# Fitting an antibody Fv to the helices of a NifU domain

The C-terminal domain of the iron-sulfur cluster assembly protein NifU poses a mixed chemical problem. Its helices present nonpolar side chains beside arginines, a glutamate and a glutamine, so a binder has to cover a greasy surface while accommodating charges of both signs.

Target sequence: MKERVQEVLDRIRPALQADGGDVELVDIEGGVVKVRLVGACAGCPMSQLTLTNGVERVLKEQIPEVDRVEAV

Starting Fv: VH: QVQLVQSGAEVKKPGASVKVSCKASGYTYTDYDINWMRQAPGQGLEWMGWINILNGRTTYADKFQGRVTFTLDTSISTAYMELSRLRSDDTAVYYCARTDKPLSLGELRYWGQGTLVTVSS VL: DVVMTQSPLSLPVTLGQPASISCRSSQSPEDSNGNIYRHWYLQKPGQSPQLLIYLESLRASGVPDRFSGSGSGTDFTLKISRVEAEDVGVYYCMQHVGDTTTFGQGTKLEIK

Predicted starting complex, target first:
């Protein structure tokens, strides 16, 4: 599961990077994917909670075993 | 789930205006764009522009600049497209579709059912 | 202006055979003012379009795995490994960059 999660995250990282952010995979515990939103600056147009929800939507669509995503 | 429901078919004369509505349901709130497309009979999809539902920012395709206006009534979760100075070649099915902004990928994930606008004298 | 060129425009196919649809953007990656995102849609007869593939290769929910997508540079491709009757319709590629969206002309897939 970790490799599949990292592959999907890598596909969406360019969109986060365009807004001055990024995402790192920290850990997976059962169906919970823990990520760190990196590089979010004063110029980022979205809150970290909103970004986490966007990441969760894509991960759950691509990887049925994912229950939720948490920012750490 | 998310549904976009559009207003019913319209018949208009050349020179008139038409206003098509697009009501969202199944979501209470997110930062998203409503895009507008049209499809003339037997033709392909043509993008007209978008409006962001949080801040009302708009972008219009060059072809429609000056004739199209997008507006919102957020109290009823409804977006509007108004096309003025109609011509017979504006006859088309008009679609709204939604993109969720948090990952601004531009994919049109949810589509309305379409609204036929017929322009004839 | 960005032009999205689909090929072929008409695609008659025998049931159970593979199909391939290509799309080319006139916009060079070097000339874009941001990341380029590319997607595919299917419009079945009498229906609204529906999202099929996003980011060139990610299938939307409910899309069978016989659909796959890939891309490189200005070119991207949709493949159907074994065409079924329900796959009939018009396929549109789409590019999103900055604030703008551009559709290809459409490819009409029919069972011959």
């Amino acid at each position: 599961m970790k490799e599949r999660v990292q592959e999907v995250l890598d596909r969406i990282r360019p969109a986060l990077q365009a807004d001055g952010g990024d995402v790192e995979l920290v850990d997976i515990e059962g169906g919970v994917v823990k990520v760190r939103l990196v590089g979010a600056c004063a110029g980022c147009p979205m809150s970290q909670l909103t970004l986490t929800n966007g990441v969760e939507r894509v991960l759950k669509e691509q990887i049925p075993e994912v229950d939720r995503v948490e920012a750490v | 789930q998310v549904q976009l429901v559009q207003s019913g078919a319209e018949v208009k004369k050349p020179g008139a205006s038409v206003k098509v509505s697009c009501k969202a349901s199944g979501y209470t709130y997110t930062d998203y764009d409503i895009n507008w497309m049209r499809q003339a009979p037997g033709q392909g999809l043509e993008w007209m522009g978008w409006i962001n539902i949080l801040n009302g920012r708009t972008t219009y395709a060059d072809k429609f600049q000056g004739r199209v206006t997008f507006t919102l009534d957020t109290s009823i979760s409804t977006a509007y497209m108004e096309l003025s100075r109609l011509r017979s070649d504006d006859t088309a099915v008009y679609y709204c579709a939604r993109t969720d902004k948090p990952l601004s990928l531009g994919e049109l994930r949810y589509w309305g059912q379409g609204t036929l606008v017929t322009v004839s004298s | 202006d960005v032009v999205m060129t689909q090929s072929p425009l008409s695609l008659p196919v025998t049931l159970g055979q593979p199909a391939s649809i290509s799309c080319r953007s006139s916009q060079s990656p070097e000339d874009s003012n941001g990341n380029i995102y590319r997607h595919w849609y299917l419009q079945k007869p009498g229906q609204s379009p529906q999202l099929l593939i996003y980011l060139e290769s990610l299938r939307a929910s409910g899309v069978p795995d016989r659909f796959s997508g890939s891309g490189s540079g200005t070119d991207f491709t949709l493949k159907i490994s074994r065409v079924e009757a329900e796959d009939v319709g018009v396929y549109y590629c789409m590019q999103h960059v900055g604030d703008t969206t551009t559709f290809g002309q459409g490819t009409k897939l029919e069972i011959k």

All structures and effects here come from computational prediction, with no laboratory measurement. Binder residues are marked VH or VL and numbered sequentially along each chain; unmarked residues belong to the target. Each candidate is built on the baseline, the best design so far, and compared with it.

## 1. VL Glu56Tyr

VL Glu56, in CDR-L2, only grazes Arg11. With tyrosine there, the Fv is predicted to bind more weakly. The ring finds no lasting partner, and VL Ser61 loses a hydrogen bond to Glu61. Removing a negative charge near Arg11 may be the cost. The starting design remains the baseline.

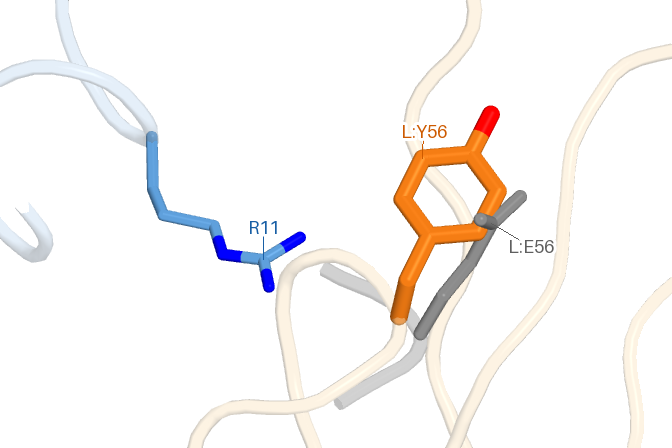
VL Glu56Tyr beside Arg11, with the old side chain gray, the new one orange and target residues blue. Only one of the repeated predictions is pictured each time, with dashes for its possible hydrogen bonds; only those that persist from model to model count as bonds in the text.

## 2. VL Tyr54Val

The framework residue VL Tyr54 lies against Glu61 and hydrogen-bonds to both Glu61 and Gln62. Valine is predicted to be harmful and is not kept. The complex cannot be modelled reliably, but valine plausibly lacks the reach and the hydroxyl these contacts need.

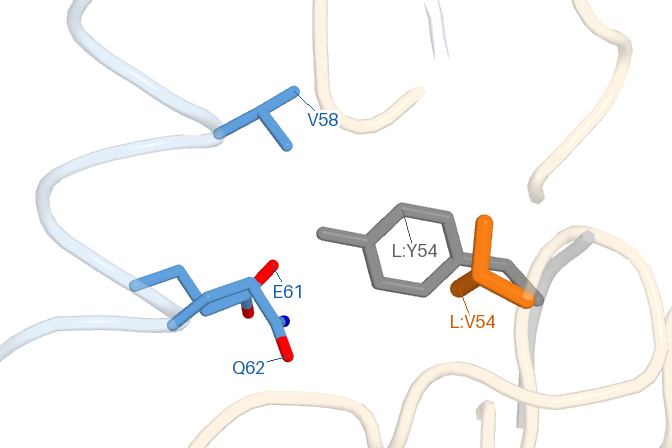
VL Tyr54Val laid onto the baseline pose, with Val58, Glu61 and Gln62.

## 3. VH Leu103Trp

From CDR-H3, VH Leu103 covers a nonpolar patch formed by Ile12, Leu16, Gly54 and Val55. The tryptophan candidate is predicted to bind more weakly, so leucine stays. The indole keeps those partners and adds Val58, while VH Asp100 settles against Arg57. These contacts do not explain the loss, though the ring may be too bulky.

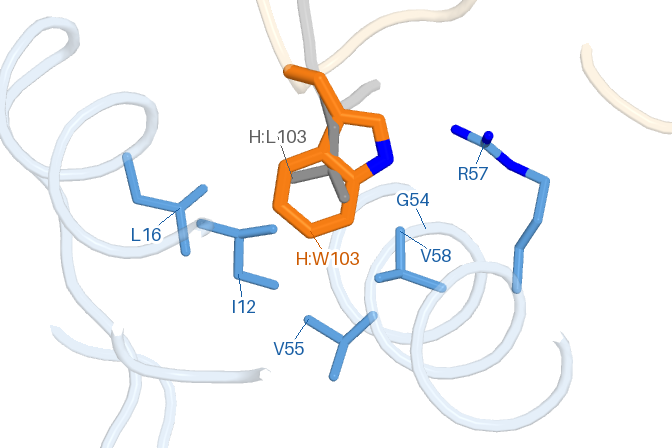
VH Leu103Trp among Ile12, Leu16, Gly54, Val55 and Val58.

## 4. VH Pro102Ala

VH Pro102, also in CDR-H3, rests on Thr50. Alanine is predicted to be helpful, and this candidate becomes the baseline. The new residue still touches Thr50, so the gain has no obvious source there. Removing proline's ring may let the loop sit more comfortably.

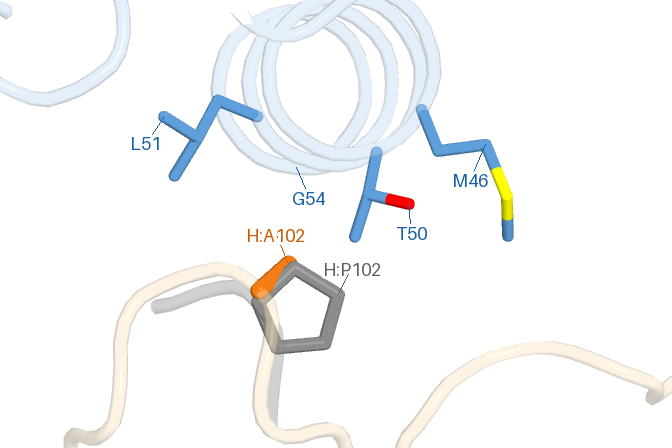
VH Pro102Ala with Met46, Thr50, Leu51 and Gly54.

## 5. VH Asp100Ala/VL Asn35Asp/VL Tyr37Phe

VH Asp100 forms a salt bridge with Arg57. In CDR-L1, VL Asn35 hydrogen-bonds to the Pro14 backbone and VL Tyr37 touches Ala15. Together the replacements are predicted to be very harmful and are dropped. No dependable binding arrangement emerges. Alanine cannot form the bridge and aspartate lacks asparagine's hydrogen-bond donor, but the effects cannot be separated.

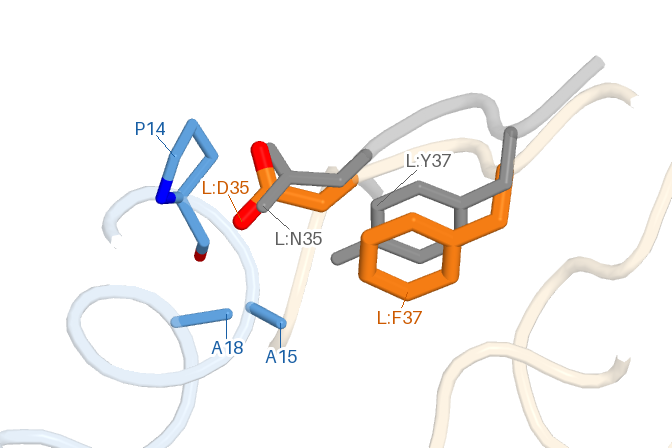
VL Asn35Asp/VL Tyr37Phe near Pro14, Ala15 and Ala18.

## 6. VH Asp100Glu/VH Glu107Asp/VL Tyr37Phe

Both CDR-H3 acids pair with Arg57, and VL Tyr37 sits on Ala15. The combination is predicted to be harmless but no improvement, leaving the baseline unchanged. VH Asp107 keeps its salt bridge, VH Glu100 simply leans on Arg57, and VH Arg109 no longer does. VL Phe37 covers Pro14 and Ala15. Conserving the charges and the aromatic ring probably explains the tolerance.

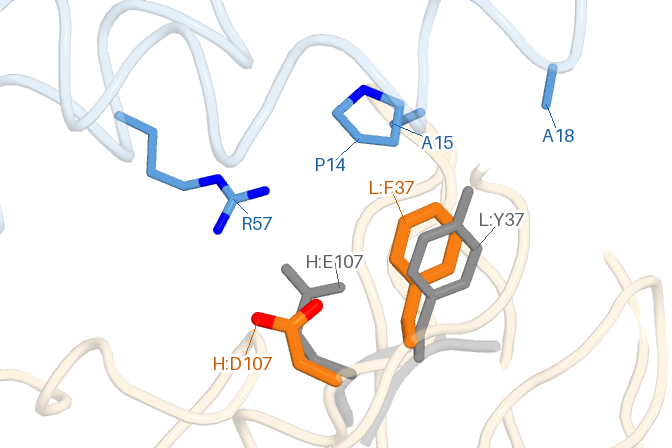
VL Tyr37Phe/VH Glu107Asp with Pro14, Ala15, Ala18 and Arg57.

## 7. VH Asp100Gln/VH Ala102Phe/VL Tyr54Asn

In the baseline, VH Asp100 pairs with Arg57, VH Ala102 touches Thr50, and VL Tyr54 engages Val58, Glu61 and Gln62. This candidate is predicted to bind far more weakly and is discarded. The Fv docks differently, with VH Gln100 on Ala15, VH Phe102 on Arg11 and VL Asn54 hydrogen-bonded to Asp19. The combined changes in charge and size apparently undo the original fit.

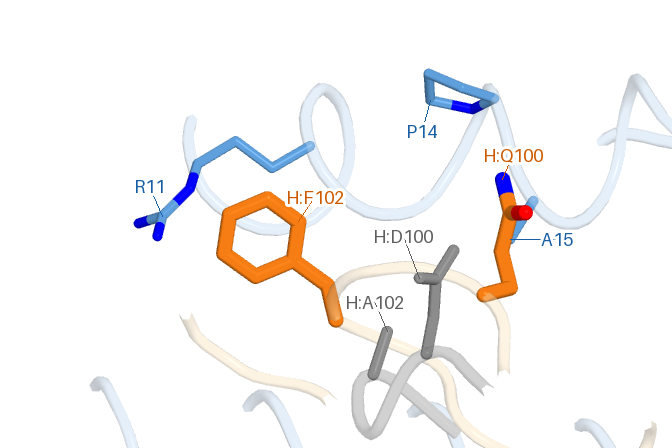
VH Ala102Phe/VH Asp100Gln near Arg11, Pro14 and Ala15, with the baseline laid onto the candidate's pose.

## 8. VL Leu55Asp

VL Leu55, in CDR-L2, hydrogen-bonds to Arg11 through its backbone. With aspartate, the Fv is predicted to bind far more weakly, so leucine is retained. Its placement on the target becomes uncertain. A backbone bond needs no particular side chain, which suggests that leucine supports the loop or occupies a spot too nonpolar for a charge.

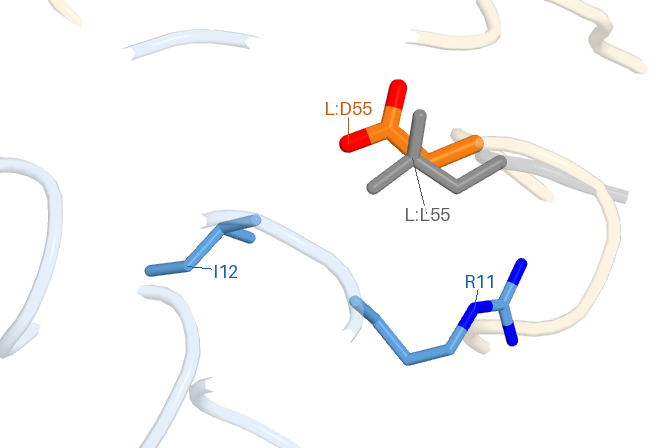
VL Leu55Asp laid onto the baseline pose, beside Arg11 and Ile12.

## 9. VH Arg57Glu/VH Asp100Glu/VL Leu58Phe

VH Arg57, in CDR-H2, has no persistent target contact. VH Asp100 bridges to the target's own Arg57, and VL Leu58 touches Arg11 and Gln62. The candidate is predicted to bind more tightly, and all three replacements enter the baseline.

VL Phe58 keeps leucine's partners and also reaches Val8 and Val58. VH Glu100 lies against Arg57 without the salt bridge, while VH Glu57 stays clear of the target. Better nonpolar coverage by the phenyl ring is a plausible cause, although no replacement is tested alone.

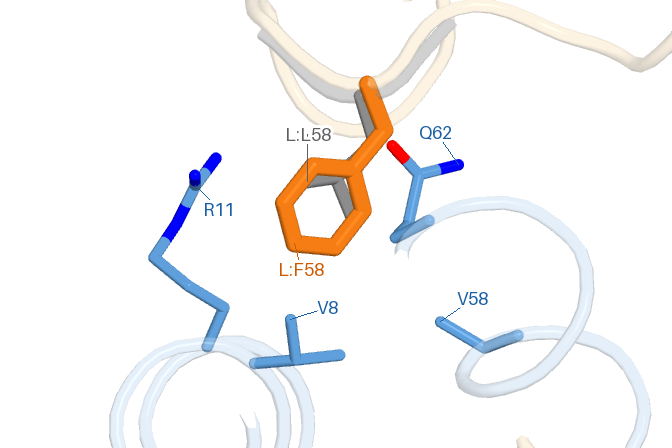
VL Leu58Phe with Val8, Arg11, Val58 and Gln62.

## 10. VL Asn35Pro/VL Arg38Leu/VL Asp99Gly

VL Asn35 bonds to the Pro14 backbone, whereas VL Arg38 in CDR-L1 and VL Asp99 in CDR-L3 have no regular target partner. The set is predicted to be neutral and is not adopted. VL Pro35 rests on Pro14 and Ala18, VL Tyr37 gains a hydrogen bond to the Ala15 backbone, and VL Glu56 forms a salt bridge with Arg11. These contacts may offset the lost bond.

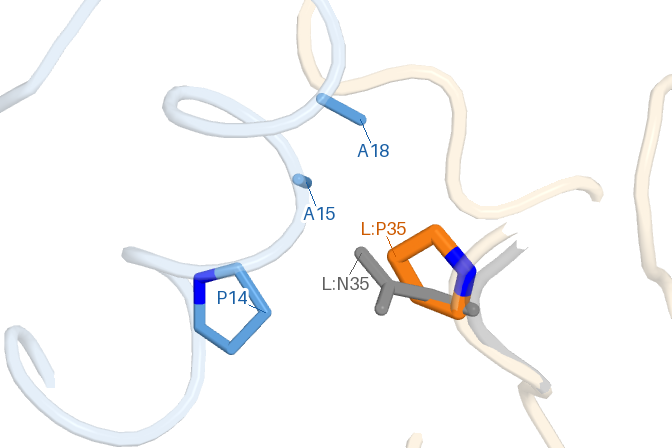
VL Asn35Pro beside Pro14, Ala15 and Ala18.

## 11. VL Glu30Leu/VL Asn35Pro/VL Glu56Asp

Of these residues, only VL Asn35 consistently engages the target, at Pro14. Predicted binding is about the same, and the baseline stands. Proline again meets Pro14 and Ala18, and VL Leu30 makes no lasting contact. VL Asp56 brushes Arg11, keeping the charge that tyrosine removes in candidate 1. Nonpolar contact seems able to stand in for the asparagine's hydrogen bond.

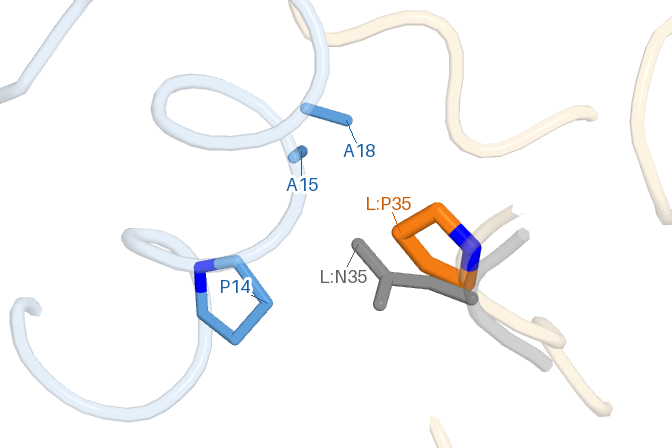
VL Asn35Pro in this candidate, with Pro14, Ala15 and Ala18.

## 12. VH Arg109Tyr

VH Arg109, in CDR-H3, forms a salt bridge with Glu61 while lying against the like-charged Arg57. Tyrosine is predicted to be very harmful and is rejected. It touches both residues and hydrogen-bonds to Glu61, but VH Glu100 loses Arg57, and VH Leu103 loses Ile12 and Leu16. The arginine's salt bridge may help position the whole loop, outweighing any repulsion.

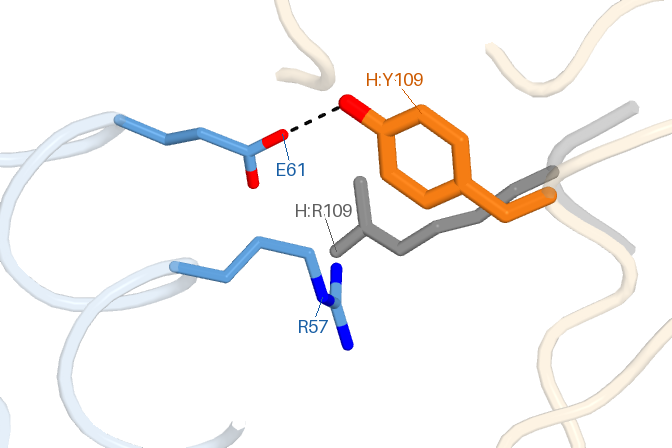
VH Arg109Tyr with Arg57 and Glu61.

## 13. VH Asn55Ser

VH Asn55, in CDR-H2, makes no sustained contact with the target. Serine is predicted to be harmless, with no gain to carry forward. It finds no partner either, so the position probably lies too far from the interface to matter.

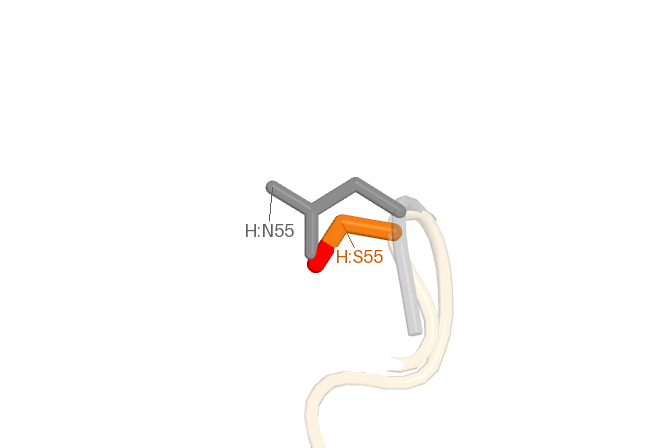
VH Asn55Ser, with no target residue near enough to draw.

## 14. VH Tyr29Leu/VH Glu107Leu/VL Tyr54His

VH Tyr29, in CDR-H1, lies outside the interface. VH Glu107 pairs with Arg57, and VL Tyr54 meets Val58, Glu61 and Gln62. The resulting Fv is predicted to bind far more weakly and is set aside. Its docking is too uncertain to interpret. Losing the acid, shortening the aromatic side chain at VL 54, or both could be responsible.

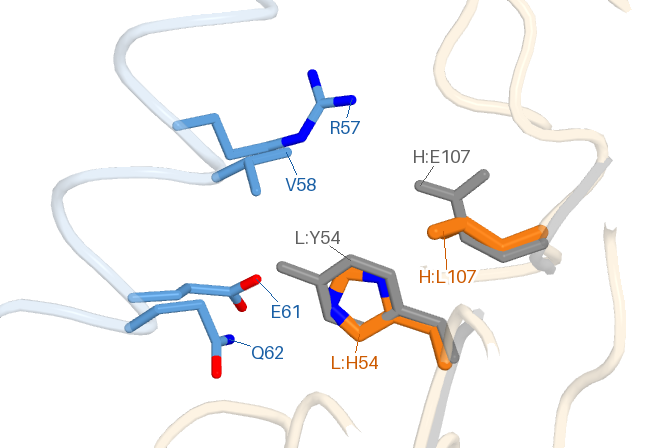
VL Tyr54His/VH Glu107Leu laid onto the baseline pose, with Arg57, Val58, Glu61 and Gln62.

## 15. VH Leu105Met/VL Phe58Val/VL Ser61Gly

VH Leu105 skims Ala15, VL Phe58 spans Val8, Arg11, Val58 and Gln62, and VL Ser61 hydrogen-bonds to Glu61 through backbone and side chain. These replacements are predicted to be very harmful, and none is kept. The Fv shifts, putting VH Met105 on Leu51 and VL Val58 on Ala40, with the VL Gly61 backbone bonded to Asp19. Trimming two CDR-L2 side chains may remove support for the original orientation.

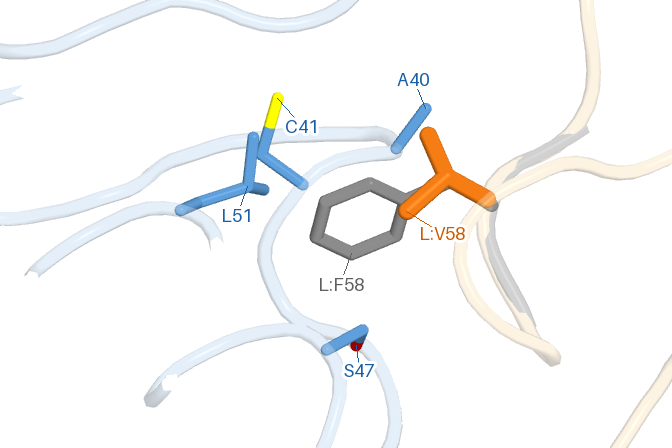
VL Phe58Val near Ala40, Cys41, Ser47 and Leu51, with the baseline laid onto the candidate's pose.

## 16. VH Tyr29Asn/VH Ala102Pro/VL Phe58Leu

VH Tyr29 has no stable target partner, VH Ala102 touches Thr50, and VL Phe58 covers Val8, Arg11, Val58 and Gln62. The candidate, which restores two starting residues, is predicted to bind more weakly and is not adopted.

VL Leu58 gives up Val8 and Val58, and VH Arg109 no longer rests on Arg57. VH Pro102 adds Leu51, Gly54 and a backbone hydrogen bond to Arg57, while VL Asn35 and VL Leu55 gain contact with Pro14 and Arg11, respectively. The outcome agrees with candidates 4 and 9 without isolating a cause.

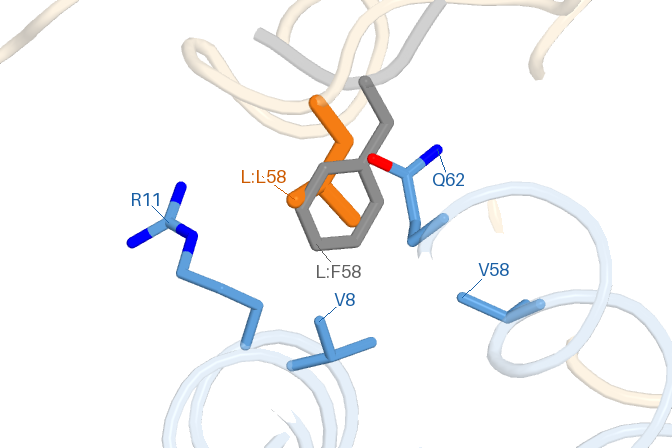
VL Phe58Leu with Val8, Arg11, Val58 and Gln62.

## The final design and what the target wants

Candidate 9 is the best overall. It carries VH Arg57Glu/VH Asp100Glu/VH Pro102Ala/VL Leu58Phe and is predicted to bind far more tightly than the starting Fv, with a confidently modelled interface.

Final Fv: VH: QVQLVQSGAEVKKPGASVKVSCKASGYTYTDYDINWMRQAPGQGLEWMGWINILNGETTYADKFQGRVTFTLDTSISTAYMELSRLRSDDTAVYYCARTEKALSLGELRYWGQGTLVTVSS VL: DVVMTQSPLSLPVTLGQPASISCRSSQSPEDSNGNIYRHWYLQKPGQSPQLLIYLESFRASGVPDRFSGSGSGTDFTLKISRVEAEDVGVYYCMQHVGDTTTFGQGTKLEIK

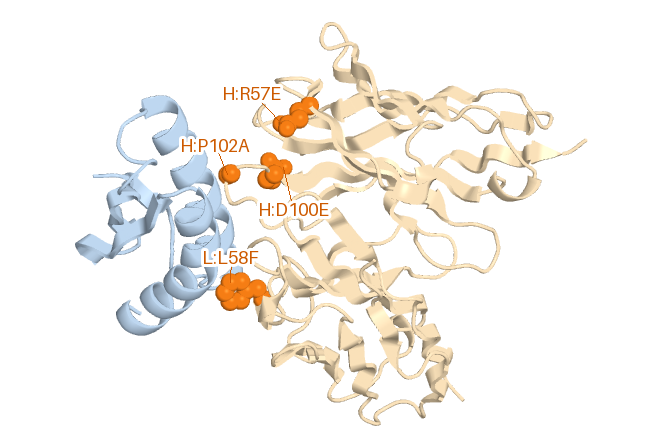
The final complex, with the target pale blue, the binder pale orange and side chains that differ from the start as orange spheres.

The predictions favor an interface carried by CDR-H3, CDR-L2 and the adjoining framework tyrosine. In CDR-H3, they prefer alanine over proline at VH 102 against Thr50, and leucine over tryptophan at VH 103 against Ile12 and Leu16. Arginine at VH 109 suits Glu61. Acids at VH 100 and VH 107 appear to suit Arg57, with some freedom in length, although that evidence comes only from combined replacements.

On VL, the predictions favor tyrosine at 54 for hydrogen bonds to Glu61 and Gln62, leucine at 55, and probably an acid at 56 near Arg11. Phenylalanine at VL 58, reaching Val8 and Val58, is a likely contributor. VL 35 and the noncontacting VH 55 are more permissive.

The changes to avoid are shrinking VL Tyr54, placing an acid at VL 55, enlarging VH Leu103 to tryptophan and trading away the salt bridge of VH Arg109. Extra contacts alone are a poor guide here, since several candidates gain them without any gain in predicted binding.